The target, a DUF4440 domain-containing protein from Eubacteriales: MEQTVIGLEHEMWEAVLRRDGGAFRRLVSPNAVMICGGYRCDGSEYAEMVADFSISEYAIEQMEVVSASRDEVILHYLLRVAVDNSRDADLAGLFHVISVWKCAGGSWNLILNMDARIVEG

The starting design, a 65-residue minibinder: MTLRERFLAELRAELAGTTDPQFRAQLAQFIANIEADDPEEEDEEDMARVAPRIRLFIEIAKRNL

Folding the sequences together gives this model.
């Protein structure tokens, strides 16, 4: 189950890379708590933004399972994001990410995601 | 006025209309990022994608204030 959820986290970032809000919505609960750039929105709102996220690549580093049970997995990892154009530079950087995945009815969905930008220098 | 110029004006108006330090810093960052891009490129398609994303973020940020 841990490896399944780690795989789903990667699938989520592939959906973001492709700007595929539909794929994102299948993984992320519409009422998920999403904290991005210090501001809270829900999974539906975040999915709407995904269609317009213009990132050129991402890398997930130092993935760790913070806690795991039969129906809940908590992940922490470092996320590195690059963009091609300066106008998208707010999306780029290095972040601590926390994700909470919950299993209900045989399906795993993200219910909470938070990023915290790492100030380099 | 290009879409870039209109959107920069929109962001500057948002900046003038708020006193929240975090929101001001984010707005200033959006403006700086767009200004750093080459204005001579005919990049209307990219601005047409970027502007809605930033507008949605601004709506979200305002609800958090």

The site includes a target strand carrying Y39, R40 and C41, a helix carrying E45, E48, M49 and D52, and a stretch from N85 to L91 in which positive R87 lies near negative D88 and D90. The binder meets it with helix 2, helix 3 and the loop between them. Every structure and outcome here comes from computing and assessing a model of the interface, and nothing is measured. Each trial is compared with the parent, the best design up to that point.

Trial 1. Do V to A at position 50 and R to Y at position 53 hurt predicted binding?

Result: Yes, predicted binding suffers, and the parent stays. In binder helix 3, V50 rests against target R87, while R53 touches target D52, F53 and L91 and forms salt bridges with D88 and D90. The variant docks differently, with its Y53 hydrogen bonding to target E72 and lying against I74, V100 and L112. Losing a positive charge among acidic residues may explain the move, though neither mutation is tested alone.

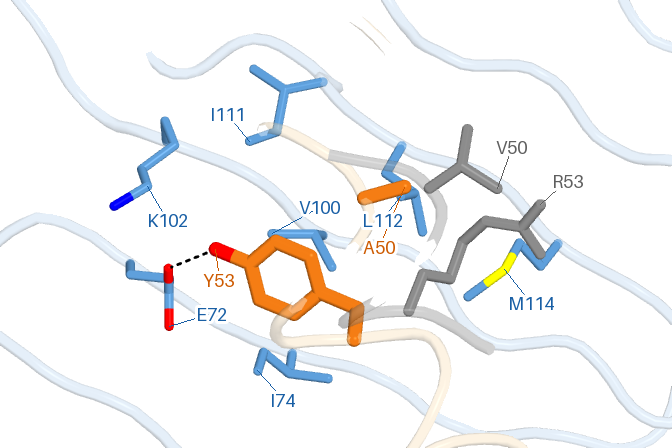
V to A at position 50 and R to Y at position 53, with the parent overlaid on the variant's pose, old side chains gray, new ones orange, and target residues including E72, I74, V100 and L112 blue. Only one of the repeated predictions is pictured each time, with dashes for its possible hydrogen bonds; the description keeps to bonds found in a majority of the models.

Trial 2. Is modelled binding impaired by F to V at position 57 and A to V at position 61?

Result: Yes, it is impaired in the model, and both mutations are dropped. These helix 3 residues originally touch target Y39. Binder V61 still does, but V57 only grazes target M49, and the backbone of binder D37 loses its hydrogen bond to target S86. The missing aromatic contact could matter, as could valine's poor fit to helices.

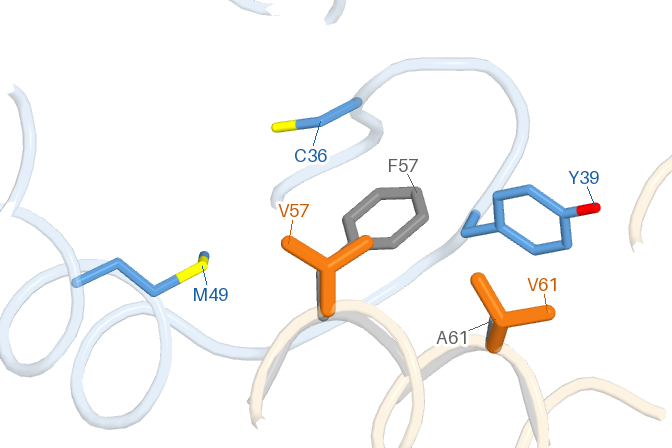
F to V at position 57 and A to V at position 61, with target C36, Y39 and M49.

Trial 3. Suppose the binder takes D to L at position 37 and N to W at position 64. What happens?

Result: Predicted binding weakens greatly, so the parent stays. Binder D37, in the loop, pairs with target R87 and hydrogen bonds through its backbone to S86. Binder N64, late in helix 3, touches target Y39 and hydrogen bonds to the backbone of R40. Both polar side chains become larger and more hydrophobic, but the variant cannot be placed reliably, leaving the cause unresolved.

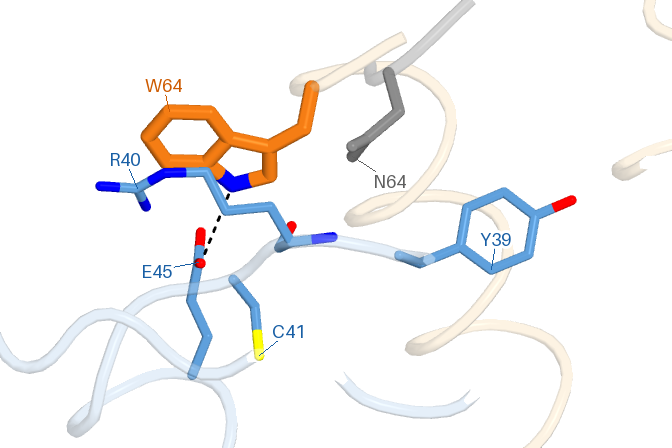
N to W at position 64, with target Y39, R40, C41 and E45.

Trial 4. With Q to E at position 29 and E to K at position 59, is the binder predicted to bind more tightly than the parent?

Result: Yes, tighter binding is predicted, and both mutations carry forward. Binder Q29, in helix 2, has no consistent partner, whereas E29 touches target D90. Position 59, in helix 3, makes no stable contact before or after. Bringing acidic side chains together is not obviously favorable, so the contacts do not explain the gain.

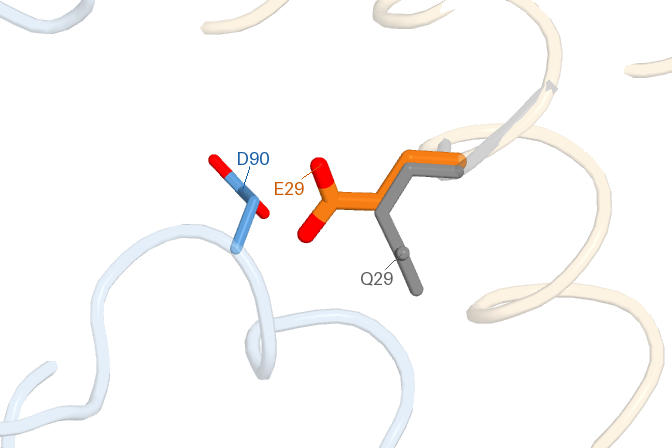
Q to E at position 29, with target D90.

Trial 5. Do D to E at position 46 and R to Y at position 53 harm computed binding?

Result: Yes, computed binding suffers badly, and neither is kept. Binder D46, in helix 3, forms a salt bridge with target R87. The variant shifts, pairing its E46 with target R40 and its Y53 with target E72. Trial 1 puts this tyrosine in the same place, which suggests that the shared mutation drives the relocation.

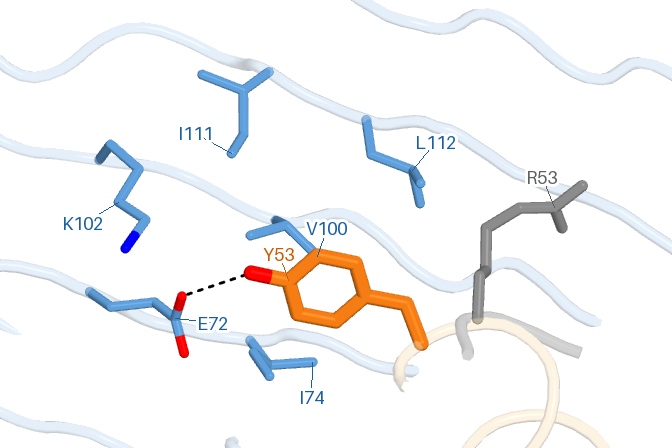
R to Y at position 53, with the parent overlaid on the variant's pose beside target E72, I74, V100 and L112.

Trial 6. Is predicted binding impaired by L to S at position 56?

Result: No, it is predicted to be preserved, and the parent stays. Binder L56, in helix 3, lies against target E48 and M49, while the small, polar serine reaches only M49. The leucine's extra reach appears to contribute little.

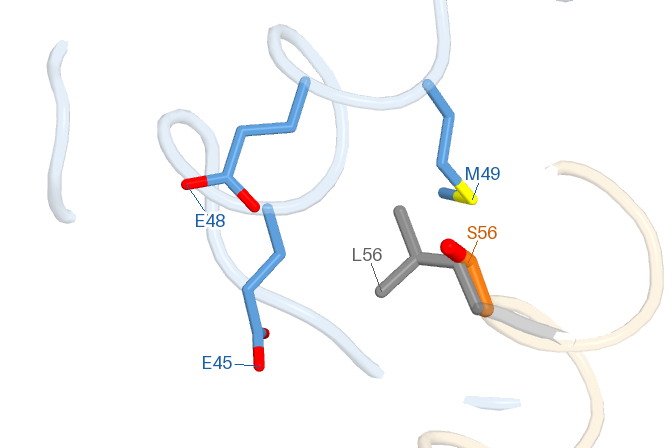
L to S at position 56, with target E45, E48 and M49.

Trial 7. Suppose F to Y at position 23 is introduced. What happens to binding?

Result: It is expected to weaken, so F23 stays. The backbone of this helix 2 residue hydrogen bonds to target Y39 in the parent, but the tyrosine only brushes Y39. Binder N33 and D37 also lose their backbone hydrogen bonds to target S86, and binder R4 approaches the like charge of target R87. The added hydroxyl may disturb how the whole helix sits.

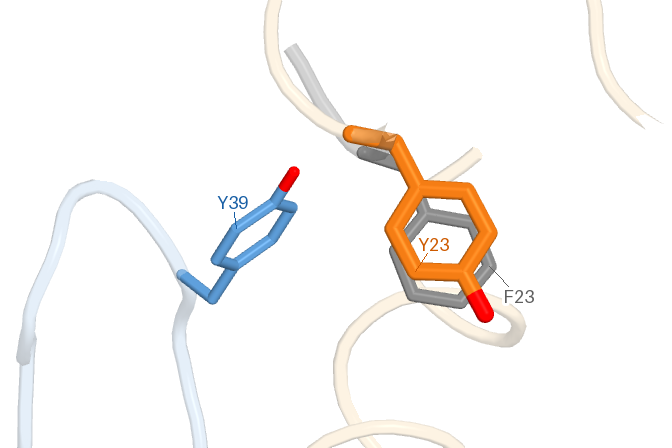
F to Y at position 23, with target Y39.

Trial 8. Do D to K at position 20 and R to V at position 53 give tighter modelled binding than the parent's?

Result: No, modelled binding is far weaker, and both are discarded. Binder D20, in a loop, only skims target Y39, whereas binder R53 pairs with target D88 and D90. Valine has neither arginine's reach nor its charge, making it the likelier cause, but no dependable docking emerges to check this.

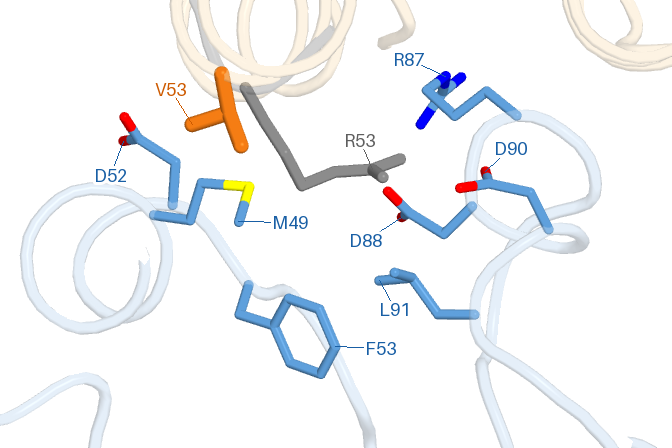
R to V at position 53, with the variant overlaid on the parent's pose beside target D52, F53, D88, D90 and L91.

Trial 9. Is there a predicted cost to F to I at position 30 together with I to L at position 34?

Result: Yes, predicted binding suffers heavily, and the parent stays. Locally, helix 2 changes little: position 30 still touches target D90, and position 34 meets target R87 more fully. However, binder Q22 and F23 lose interactions with target Y39 and binder E29 leaves target D90, while binder Q26 gains hydrogen bonds to target G37 and Y39. Reshaping these hydrophobic side chains may reseat the helix unfavorably.

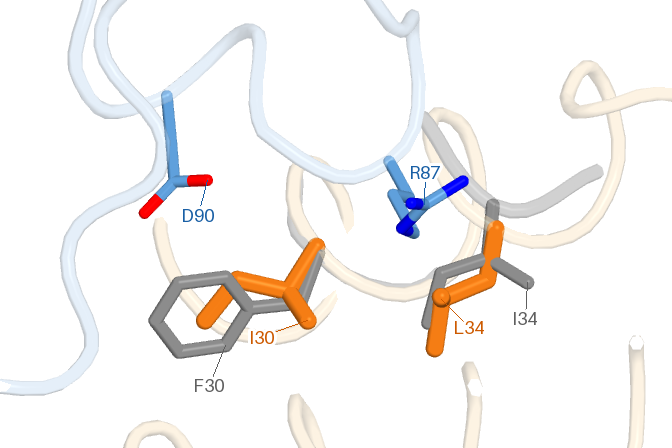
F to I at position 30 and I to L at position 34, with target R87 and D90.

Trial 10. Is computed binding impaired by P to N at position 52?

Result: Not at all; computed binding is greatly enhanced, and this variant becomes the parent. Binder P52 hardly reaches target D52, while asparagine rests against it and forms a hydrogen bond. Binder R49 gains a hydrogen bond to the backbone of target D52 and a salt bridge with D88, although binder D46 also nears that acid. Proline lacks the backbone NH that a helix uses for hydrogen bonding, so its removal may let helix 3 settle better.

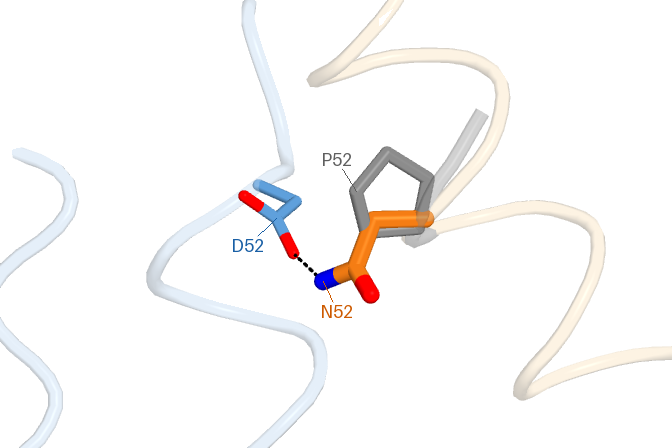
P to N at position 52, with target D52.

Trial 11. Suppose N to L at position 33 accompanies A to W at position 61. What follows?

Result: Binding is predicted to weaken sharply, and neither is kept. In helix 2, position 33 trades a backbone hydrogen bond to target S86 for contact with R87, A89 and D90. Binder W61 adds a hydrogen bond to target Y39, but binder Q22 loses one to target G37, and binder E29 and F30 leave target D90. Either new side chain may displace helix 2.

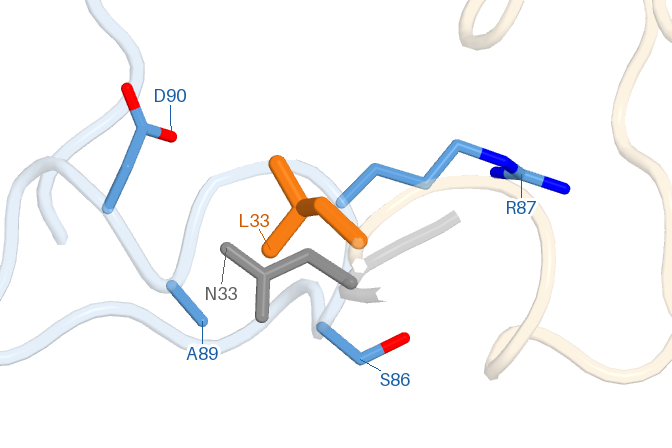
N to L at position 33, with target S86, R87, A89 and D90.

Trial 12. Does Q to S at position 22 tighten predicted binding relative to the parent?

Result: No, predicted binding is essentially unchanged, and Q22 stays. This helix 2 glutamine hydrogen bonds to the backbone of target G37 and leans on Y39. The shorter serine merely grazes Y39, so those interactions seem dispensable.

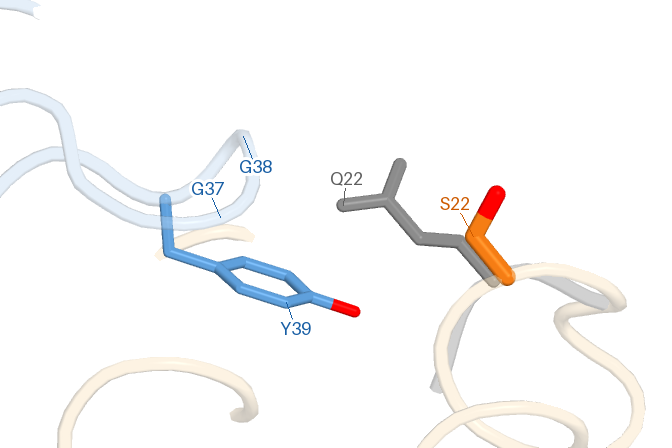
Q to S at position 22, with target G37, G38 and Y39.

Trial 13. Do N to K at position 52 and F to M at position 57 hurt modelled binding?

Result: No, the pair is essentially neutral in the model, and the parent stays. Binder K52 replaces the hydrogen bond to target D52 with a salt bridge, a natural match for an acid. Binder M57 gives up the contact with target Y39. Both mutations may be tolerated, or their effects may cancel.

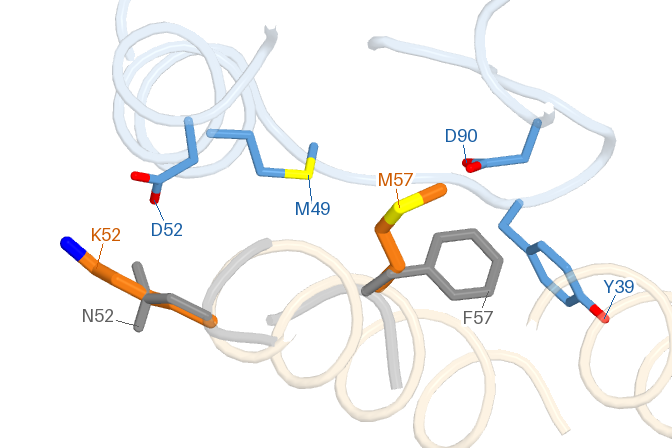
N to K at position 52 and F to M at position 57, with target Y39, M49, D52 and D90.

Trial 14. Is predicted binding impaired by Q to W at position 22 and R to I at position 53?

Result: Yes, severe impairment is predicted, and both are dropped. The variant has no trustworthy placement. Isoleucine cannot reproduce binder R53's salt bridges to target D88 and D90 or its hydrogen bond to the backbone of R87. That fits the earlier replacements of this arginine, though a bulky tryptophan near target G37 and Y39 could also contribute.

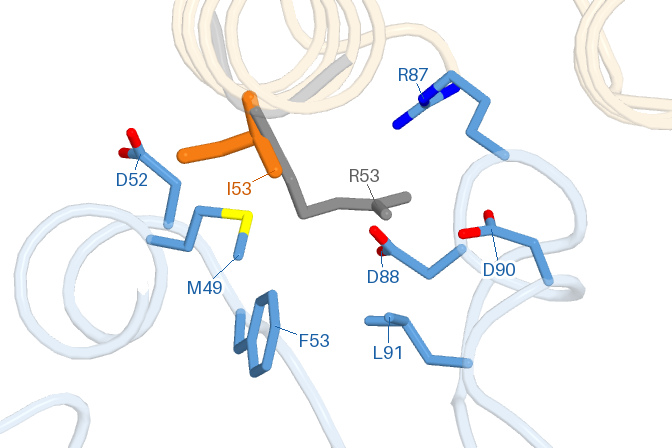
R to I at position 53, with the variant overlaid on the parent's pose beside target D52, R87, D88 and D90.

Trial 15. Suppose the binder carries L to A at position 56 and R to E at position 63. How does it fare?

Result: Little change in binding is expected, and the parent stays. Binder A56 still touches target M49. At position 63 in helix 3, a salt bridge with target E45 gives way to neighboring negative charges, so that bridge seems to matter little. Binder N52 also loses its hydrogen bond to target D52, suggesting that the gain in trial 10 rests on more than that bond.

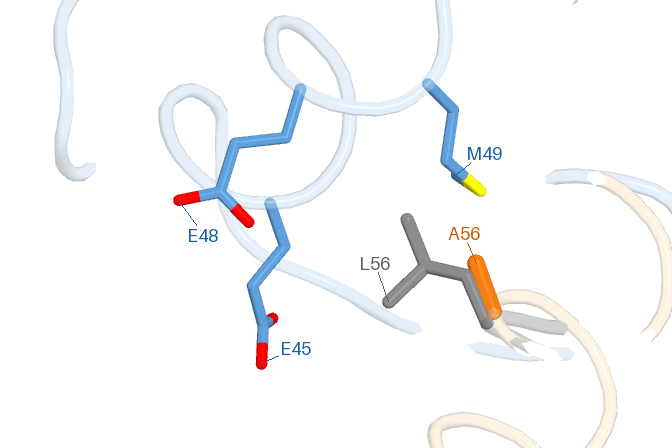
L to A at position 56, with target E45, E48 and M49.

Trial 16. With Q to L at position 22 and I to L at position 60, is computed binding tighter than the parent's?

Result: No, computed binding is about the same, and neither carries forward. In helix 3, binder L60 keeps the contacts with target C41 and M49 but loses E45. Binder L22 loses the hydrogen bond to target G37, while binder Q26 bonds to target G37 and Y39, possibly compensating.

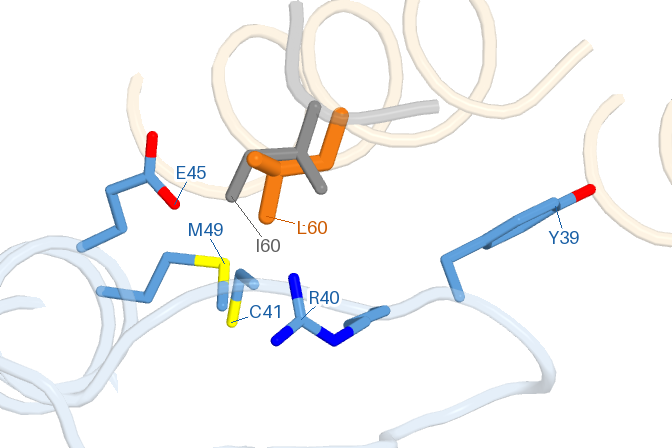
I to L at position 60, with target C41, E45 and M49.

Trial 17. Does D to N at position 37 hurt predicted binding?

Result: No, it is predicted to be essentially neutral, and D37 stays. Asparagine loses the salt bridge with target R87 but still lies against it and hydrogen bonds to S86, while binder D46 gains a hydrogen bond to target N85. A similarly shaped polar residue apparently suffices in this loop.

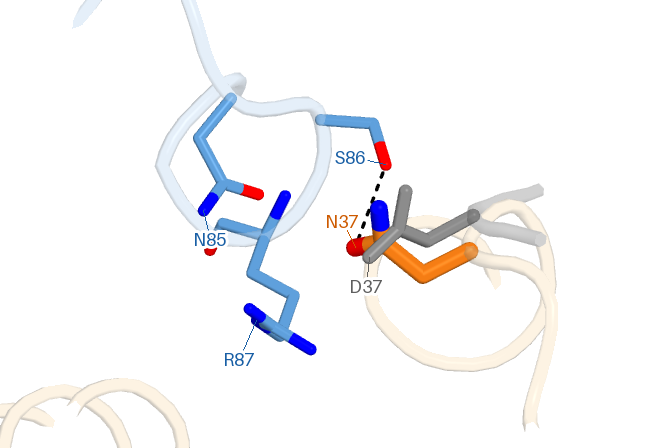
D to N at position 37, with target N85, S86 and R87.

Trial 18. Is modelled binding impaired by L to H at position 56?

Result: No, it is preserved in the model, and the parent stays. Histidine touches target E48 and M49 as leucine does. Together with the serine and alanine variants, this suggests a position tolerant of varied size and polarity.

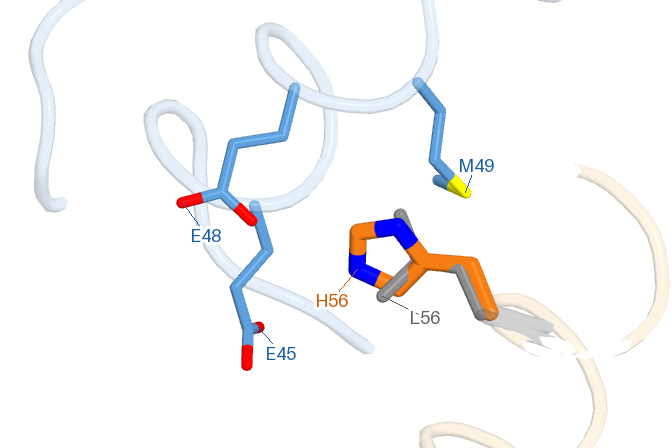
L to H at position 56, with target E45, E48 and M49.

The best design combines Q to E at position 29, P to N at position 52 and E to K at position 59, and is predicted to bind far better than the start.

Its sequence: MTLRERFLAELRAELAGTTDPQFRAQLAEFIANIEADDPEEEDEEDMARVANRIRLFIKIAKRNL

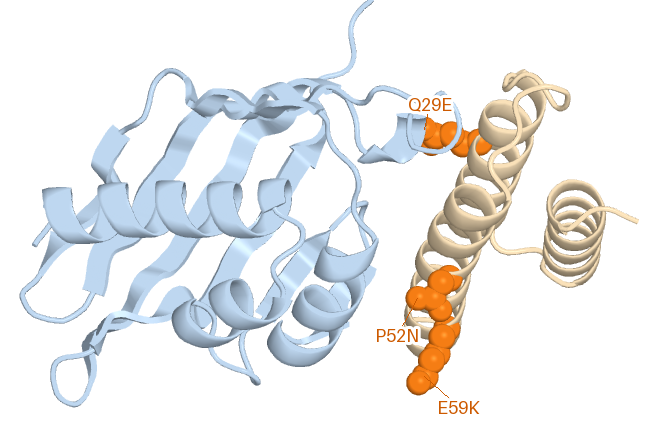
The final complex, with the target pale blue, the binder pale orange, and the side chains that differ from the start as orange spheres.

The predictions favor arginine at binder position 53, reaching target D88 and D90 while lying against D52, F53 and L91. Every variant lacking it fares worse, though each carries another mutation too. At binder position 52, facing target D52, they strongly favor asparagine over proline, and lysine appears acceptable. They also favor binder E29 and K59 as a pair, for reasons the contacts leave unclear.

Around these positions, the predictions favor keeping binder F23 beside target Y39, binder F30 and I34 together in helix 2, and a small polar residue, D or N, at binder position 37 beside target S86 and R87. Binder I60, or apparently leucine there, supplies hydrophobic contact with target C41 and M49. Binder position 56 is permissive, position 22 accepts S or L, and the positive charge at 63 seems optional.

The changes to avoid, by these predictions, are tyrosine at binder position 23, proline at 52 and uncharged hydrophobic or aromatic residues at 53. More hydrophobic or bulkier replacements for binder N33, D37, A61 and N64 also look risky, although that evidence comes only from paired mutations.